# Reshaping a nanobody against Treponema RsfS

The target is the ribosomal silencing factor RsfS from Treponema, a member of a protein family that keeps the two ribosomal subunits from joining. The site is a largely hydrophobic surface where a helical stretch meets neighbouring strands and loops.

Target sequence: MIENFDFYTPALELGKLLRDFKGENVVVLDLRDKNIWTDFFVVCTVTSAAHSAGLEKRVYEFLPEHNLEEYHTKRKSPDGDEWRLIDLGGIVVHLMSETARNFYSLEKIWFDSKNILED

Starting nanobody: QVQLQESGGGLVQAGGSLRLSCAASGRTLSDYVMGWFRQAPGKEREFVAAISRSGGSTNYADSVKGRFTISRDNAKNTVYLQMNSLKPEDTAVYYCAAYSLFPSSEMYVYWGQGTQVTVSS

Predicted structure:
Amino acid sequence: MIENFDFYTPALELGKLLRDFKGENVVVLDLRDKNIWTDFFVVCTVTSAAHSAGLEKRVYEFLPEHNLEEYHTKRKSPDGDEWRLIDLGGIVVHLMSETARNFYSLEKIWFDSKNILED
Amino acid sequence: QVQLQESGGGLVQAGGSLRLSCAASGRTLSDYVMGWFRQAPGKEREFVAAISRSGGSTNYADSVKGRFTISRDNAKNTVYLQMNSLKPEDTAVYYCAAYSLFPSSEMYVYWGQGTQVTVSS
Repeated sequence: MIENFDFYTPALELGKLLRDFKGENVVVLDLRDKNIWTDFFVVCTVTSAAHSAGLEKRVYEFLPEHNLEEYHTKRKSPDGDEWRLIDLGGIVVHLMSETARNFYSLEKIWFDSKNILED
Repeated sequence: QVQLQESGGGLVQAGGSLRLSCAASGRTLSDYVMGWFRQAPGKEREFVAAISRSGGSTNYADSVKGRFTISRDNAKNTVYLQMNSLKPEDTAVYYCAAYSLFPSSEMYVYWGQGTQVTVSS
């Protein structure tokens, strides 16, 4: 397994990237002690489909510089335009409308996880 | 796939109590972080409470803290919501939700069908 690969640093940098490109209410949730299929959620509120697509493009441009790859699944859109995700294995980026973010409440469900992204 | 069925709703006077249950079939709930949500008429579904897989940690919406208690019994494959000191503003359809830990699923969240809670003044 990838015991030495550091997902912590790129998760933080992705959070900062999304914030820099006007992603709203960006958090990085540390899931490493939850024994699930990923180490970090990067969660970001988007204001439109175009905003989501723009942020998604920035994430894809970020990947090669950090030796990250997208794990292609059949579905990257758990809820159409309201919730899209990018699965990087050790990091999952969630781009969510405000409505979907409130509805699915990822931060409240994984409340034991610490938001490691500071201002 | 997991199937969730809520029960225990009904009509209760303000200040009263109800206990909701969420029974699961198809999969063992011990693999899921579980939550309760509610949806009042004309409003969006909102978070109420969450409980870790083991039951060791819980989280609550501010509006219900101190009044509601989420618990789970993994041996009975059931999650509970004890609702005390009920207020008319707690009137809603209550849904349980199971958050998947497996990325191969097309759905990350499984919902029950809901149970109506009505609190009269």

All structures and effects on binding described here were inferred by computation, and none was observed experimentally. Residues are numbered sequentially along each chain, without an antibody numbering scheme.

At the start, nanobody framework residues F37, R45, F47 and W111 lay against the target's F103–I109 stretch. CDR2 covered the target's F111, while CDR3 reached across its Y104, I36, W37 and L85.

## 1. Y108P

Y108P, in CDR3, was predicted to destabilize the complex. The tyrosine had rested on the target's P78 and L85, and with proline the nanobody had no reliable placement. Both the missing aromatic ring and the constrained backbone could have contributed.

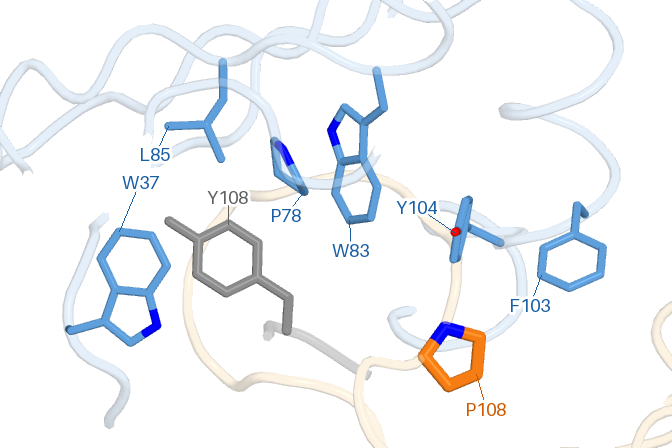
Y108P laid onto the earlier pose near target P78, W83 and L85, with the old side chain gray, the new one orange and target residues blue. Here and below, any dashes link polar atoms that lie close in one sampled model; the text goes by what most predictions agree on, which may be fewer bonds.

## 2. Y99D and Y108T

Two CDR3 swaps, Y99D and Y108T, came out behind in the prediction. Nanobody Y99 had hydrogen-bonded to the backbone of target Y104 and packed against Y104, L106 and I109. Removing both tyrosines left no dependable pose, and neither swap could be blamed alone.

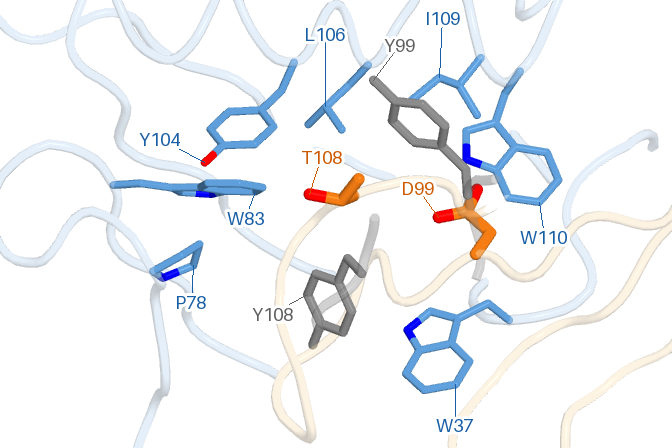
Y99D and Y108T with target W37, P78, Y104, L106 and I109.

## 3. N59R and Y99T

With N59R in CDR2 and Y99T in CDR3, computed binding went down. Nanobody N59 had bonded to the backbone of target K108 and touched F111. The pair thus replaced two residues that gripped the target's main chain, and the binding mode became uncertain.

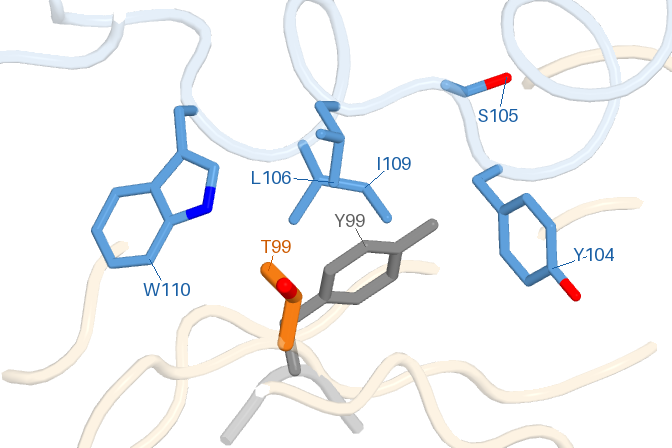
Y99T beside target Y104, L106, I109 and W110.

## 4. G35Q and S100D

G35Q in CDR1, together with S100D in CDR3, was disfavored by the calculation. The glycine had grazed target I109, and the serine had brushed W37 and W110. No convincing pose emerged, perhaps because added bulk or charge suited these hydrophobic neighbours poorly.

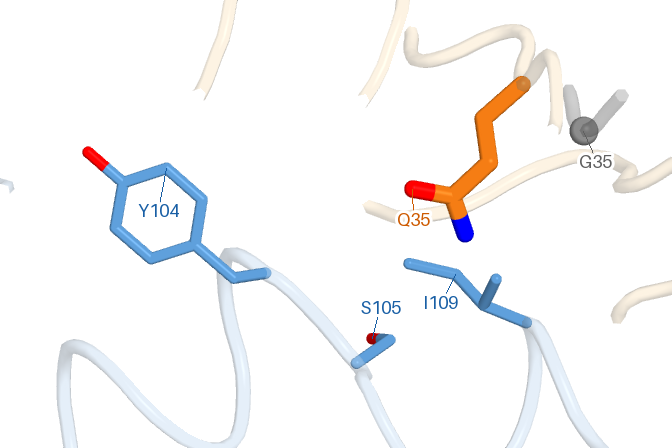
G35Q near target Y104, S105 and I109.

## 5. L101T

L101T, in CDR3, was predicted to stabilize the complex and became the best design so far. Leucine had packed on target I36 and made a backbone hydrogen bond to W37. Threonine gave up that bond but contacted both I36 and W110.

Further along the loop, nanobody P103 and E106 gained backbone hydrogen bonds to target R75 and K76, respectively, and M107 replaced Y108 against target P78. The smaller, branched side chain may have let CDR3 settle differently.

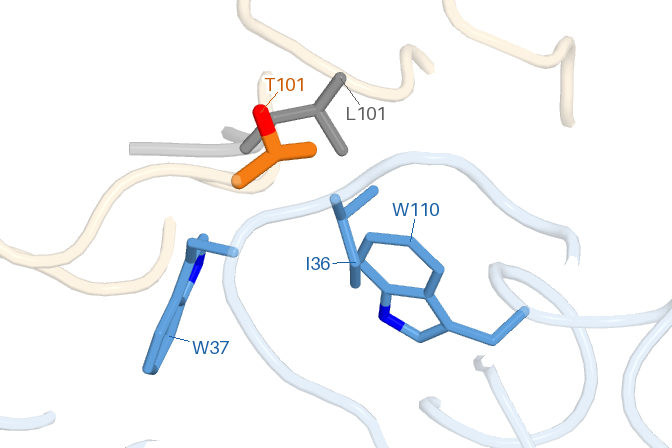
L101T among target I36, W37 and W110.

## 6. N59H

N59H scored below the best design so far. Histidine still lay against target K108 and F111, but the asparagine's hydrogen bond to the K108 backbone was gone. Packing alone apparently could not replace a well-aimed amide.

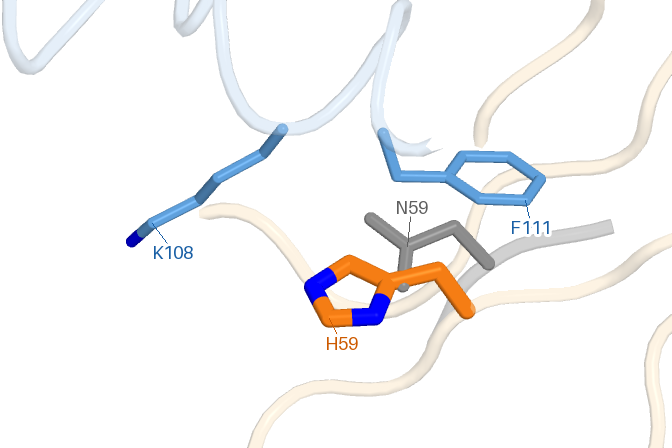
N59H next to target K108 and F111.

## 7. S57K and T101L

Computed binding fell when S57K, in CDR2, was combined with the reversion T101L. Serine had touched target F111 and hydrogen-bonded to D112. Lysine kept only the F111 contact and brought its positive charge close to target K34.

Leucine retained threonine's partners, but nanobody R53 lost its bond to the target's K34 backbone, and Y108 let go of target F41 and K76. Charge repulsion was a plausible cost, though the reversion had also undone an earlier gain.

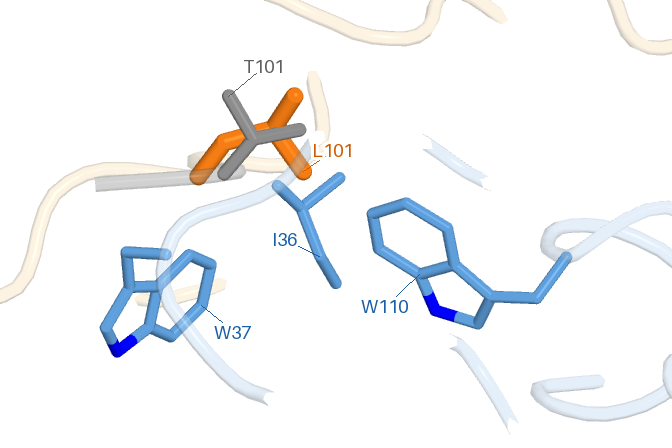
T101L with target I36, W37 and W110.

## 8. A50V and Y108V

A50V in CDR2, paired with Y108V, came out far behind in the prediction. The alanine had fitted against target I109 and F111. The tyrosine by now contacted target W37, F41, W83, L85 and H94, with a backbone bond to K76. The variant could not be placed with confidence, possibly through crowding at one position, lost packing at the other, or both.

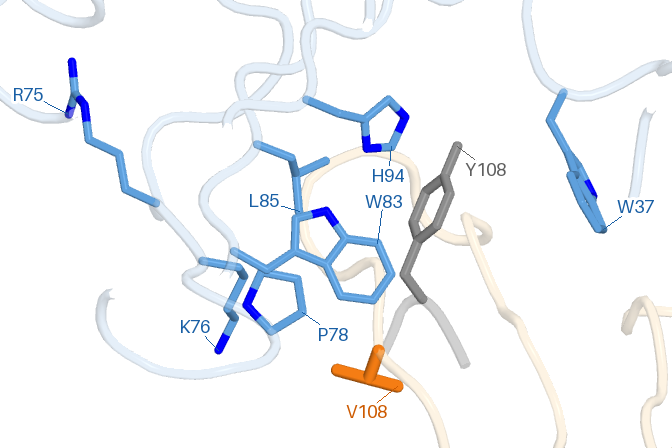
Y108V near target W37, K76, W83, L85 and H94.

## 9. V33L and S104R

V33L in CDR1 and S104R in CDR3 were favored by the calculation, and both were carried forward. Leucine kept valine's contacts with target I109 and W110. Where serine had only skimmed target R75, arginine lay against Y71 and formed a salt bridge with D87.

Arginine suits such a spot, offering a long flank to an aromatic ring and a positive tip to an acid. The contacts that nanobody P103, E106 and M107 had gained in design 5 disappeared, however, and the swaps were not tested separately.

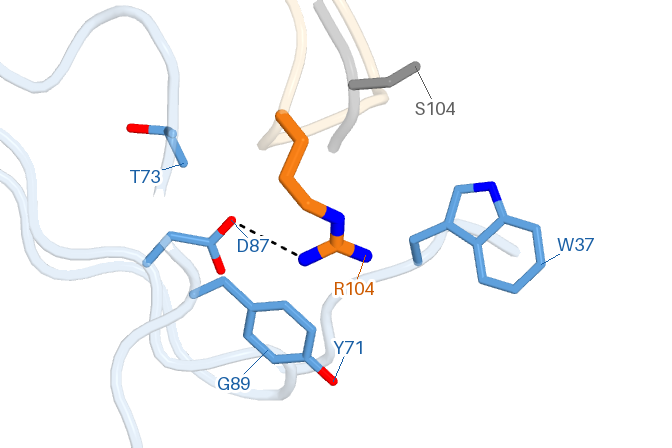
S104R with target W37, Y71 and D87.

## 10. P103H

P103H, in CDR3, left computed binding essentially unchanged and was not kept. Histidine made only a glancing contact with target W37, where proline had packed. Nanobody R104 gained hydrogen bonds to the backbone of target W37 and G89, while S57 lost its bond to target D112. These changes may have cancelled out.

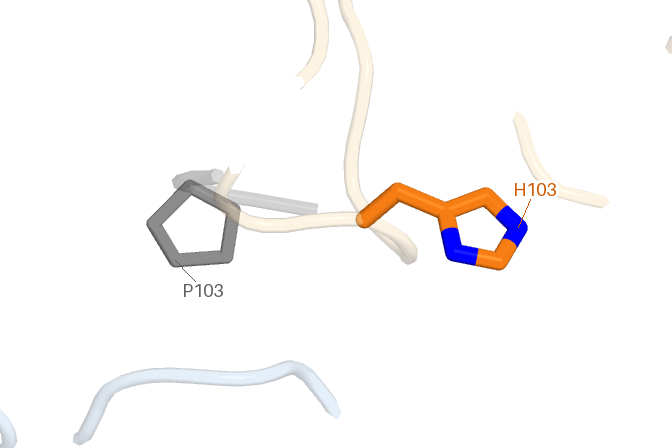
P103H, with the old binder laid onto the new pose and no target residue close enough to draw.

## 11. Y99E

Y99E was predicted to destabilize the complex severely. The tyrosine had still been bonded to the target's Y104 backbone and nestled against Y104, L106 and I109, and glutamate yielded no trustworthy pose. A carboxylate would be costly to bury among those side chains.

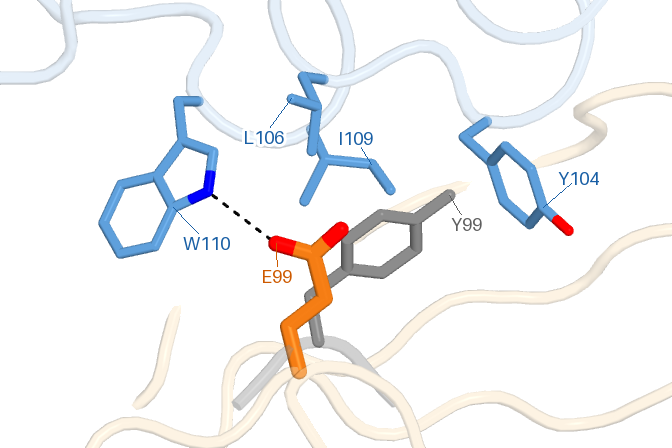
Y99E amid target Y104, L106, I109 and W110.

## 12. Y99R

Y99R scored far below the best design so far. Arginine is long and can donate hydrogen bonds, yet it too left the nanobody without a clear position. Since neither charge was tolerated, the pocket around target L106 and I109 probably needed the neutral aromatic ring.

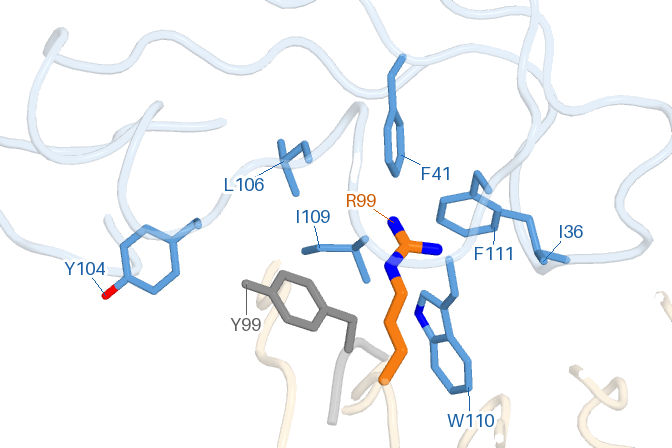
Y99R with target residues including Y104, L106, I109 and W110.

## 13. G35V

With G35V, computed binding dropped sharply. Glycine had made only faint contact with target I109, yet valine cost the model its defined pose. Polar glutamine in design 4 and hydrophobic valine here both added bulk, which suggested there was little room for a side chain.

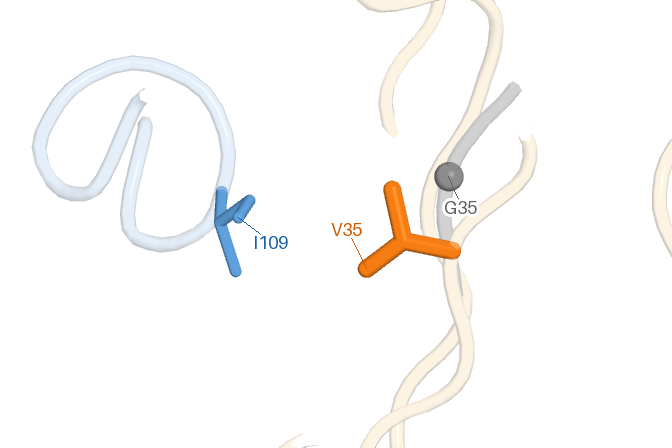
G35V beside target I109.

## 14. S105G and Y108E

The CDR3 pair S105G and Y108E came out ahead in the prediction and became the best design so far. Serine had made no consistent contact, whereas glycine brushed target R75, K76 and D87. Tyrosine had packed on target W83 and L85, while glutamate merely grazed P78.

The new packing came from their neighbours: nanobody M107 reached target F41 and W83, and V109 reached P78. Glycine's flexibility and the tyrosine's departure may together have let other hydrophobic residues cover this patch. Earlier designs lacking Y108 had fared worse, so the gain could depend on the surrounding loop or the particular replacement.

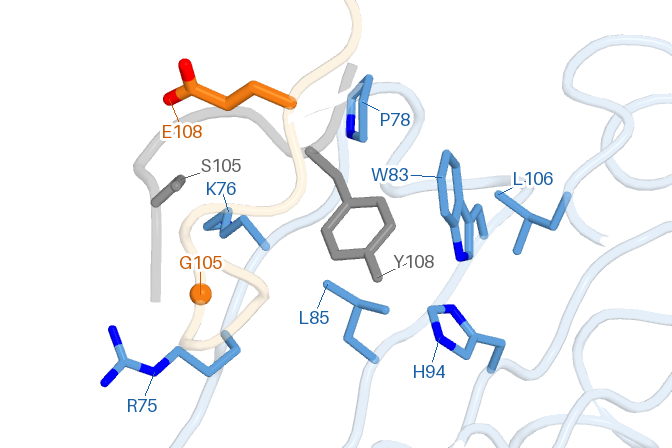
Y108E and S105G near target R75, K76, P78, W83 and L85.

## 15. I51M and S52W

I51M and S52W, both in CDR2, were strongly disfavored by the calculation. Methionine, like isoleucine, hardly touched target F111. Tryptophan replaced serine's light contacts with target F111 and D112 by packing on K34, W110 and F111, but nanobody T101 lost target I36. The large ring may have disturbed the neighbouring fit, although the contacts did not explain so large a drop.

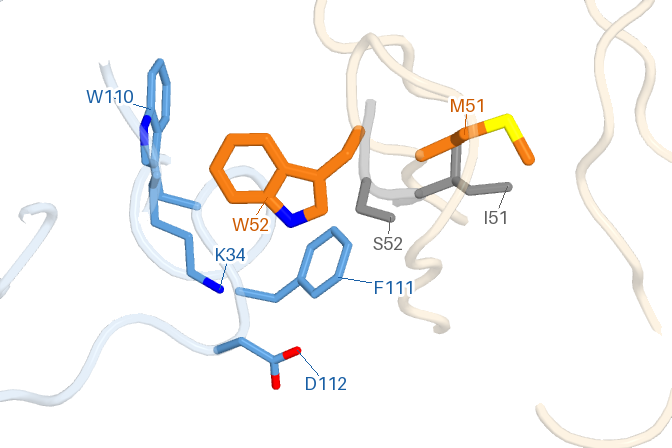
S52W and I51M with target K34, W110, F111 and D112.

## 16. S52T

S52T scored about level with the best design so far and was not adopted. Threonine packed on target F111, which serine had only grazed. There seemed to be room for an extra methyl group, but little reward for it.

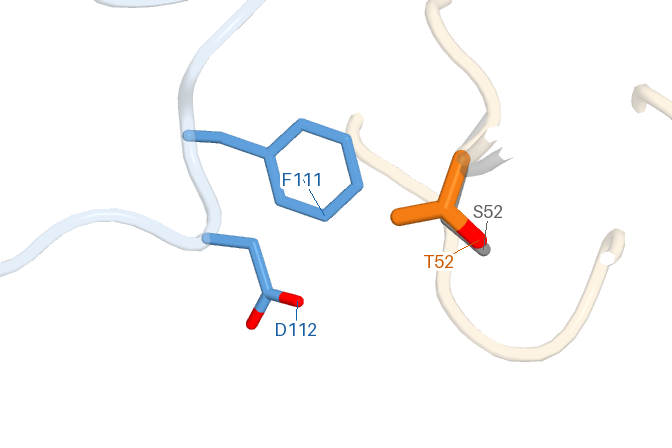
S52T next to target F111 and D112.

## 17. Y99S

Computed binding went down steeply with Y99S. Serine made a hydrogen bond to target W110 but gave up the tyrosine's bond to the Y104 backbone and its packing on Y104, L106, I109 and W110.

Nanobody T101 shifted from target I36 to F41, and M107 gained H94, while F47 lost target I109 and R53 lost its bond to the N35 backbone. Serine was uncharged, so the missing ring and its reach were the likely common problem at position 99.

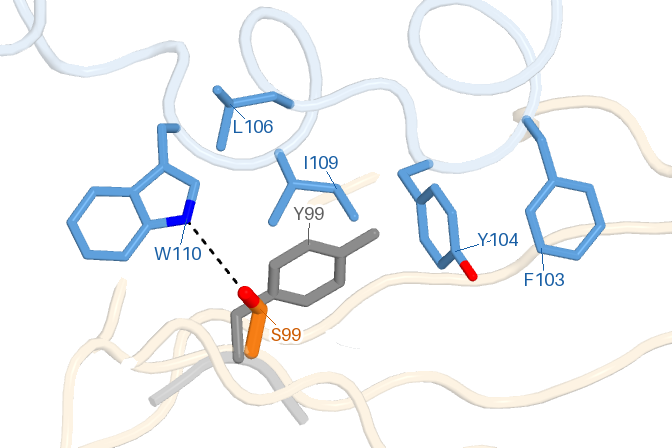
Y99S among target Y104, L106, I109 and W110.

## 18. R53D and S57I

The CDR2 swaps R53D and S57I came out well behind in the prediction. Arginine had hydrogen-bonded to the backbone of target N35, whereas aspartate found no lasting partner. Isoleucine kept serine's contact with target F111 and added D112, and nanobody V109 lost target W83. Losing the hydrogen bond or placing a hydrophobic group beside an acid could each have contributed.

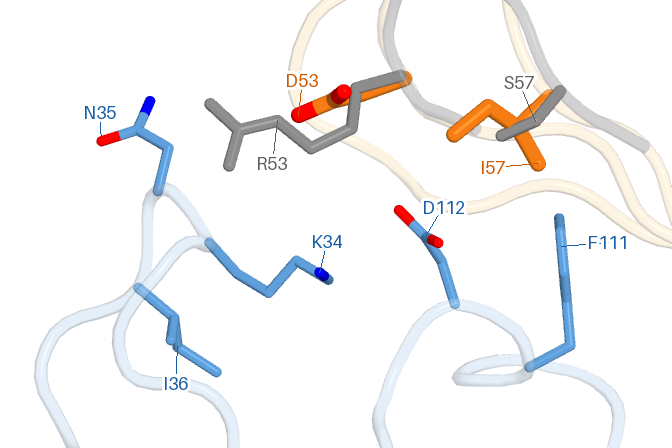
S57I and R53D with target K34, N35, F111 and D112.

## What the target wants from a binder

The best design overall was design 14, carrying V33L, L101T, S104R, S105G and Y108E. It scored far above the starting nanobody in the calculation, and its interface was predicted with moderate confidence.

Final nanobody: QVQLQESGGGLVQAGGSLRLSCAASGRTLSDYLMGWFRQAPGKEREFVAAISRSGGSTNYADSVKGRFTISRDNAKNTVYLQMNSLKPEDTAVYYCAAYSTFPRGEMEVYWGQGTQVTVSS

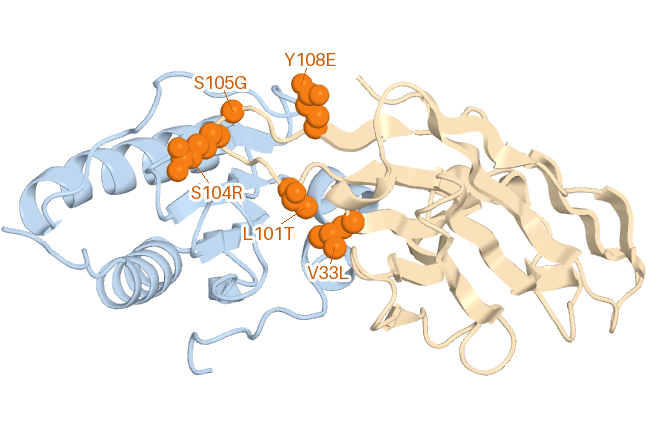
The final complex, with the target pale blue, the nanobody pale orange and side chains that differ from the start as orange spheres.

The predictions favored a hydrophobic core built around nanobody Y99, whose ring packed on target Y104, L106, I109 and W110 while it hydrogen-bonded to the Y104 backbone. Nanobody L33, F37, F47 and A50 also enclosed target I109, and R45 and W111 covered F103. At the rim, the calculation preferred keeping nanobody R53 and N59, which bonded to the target backbone at N35 and K108.

In CDR3, the favored design placed a compact threonine at 101 against target I36 and an arginine at 104 against Y71. Glycine at 105 and glutamate at 108 arrived together, with nanobody M107 and V109 covering the target's hydrophobic patch of F41, P78, W83 and L85.

The predictions argued most clearly against replacing nanobody Y99, enlarging G35 or losing the hydrogen bond from N59. With less certainty, because these swaps came in pairs, they also disfavored extra bulk at 50, a large ring at 52, an acid at 53, and lysine or isoleucine at 57.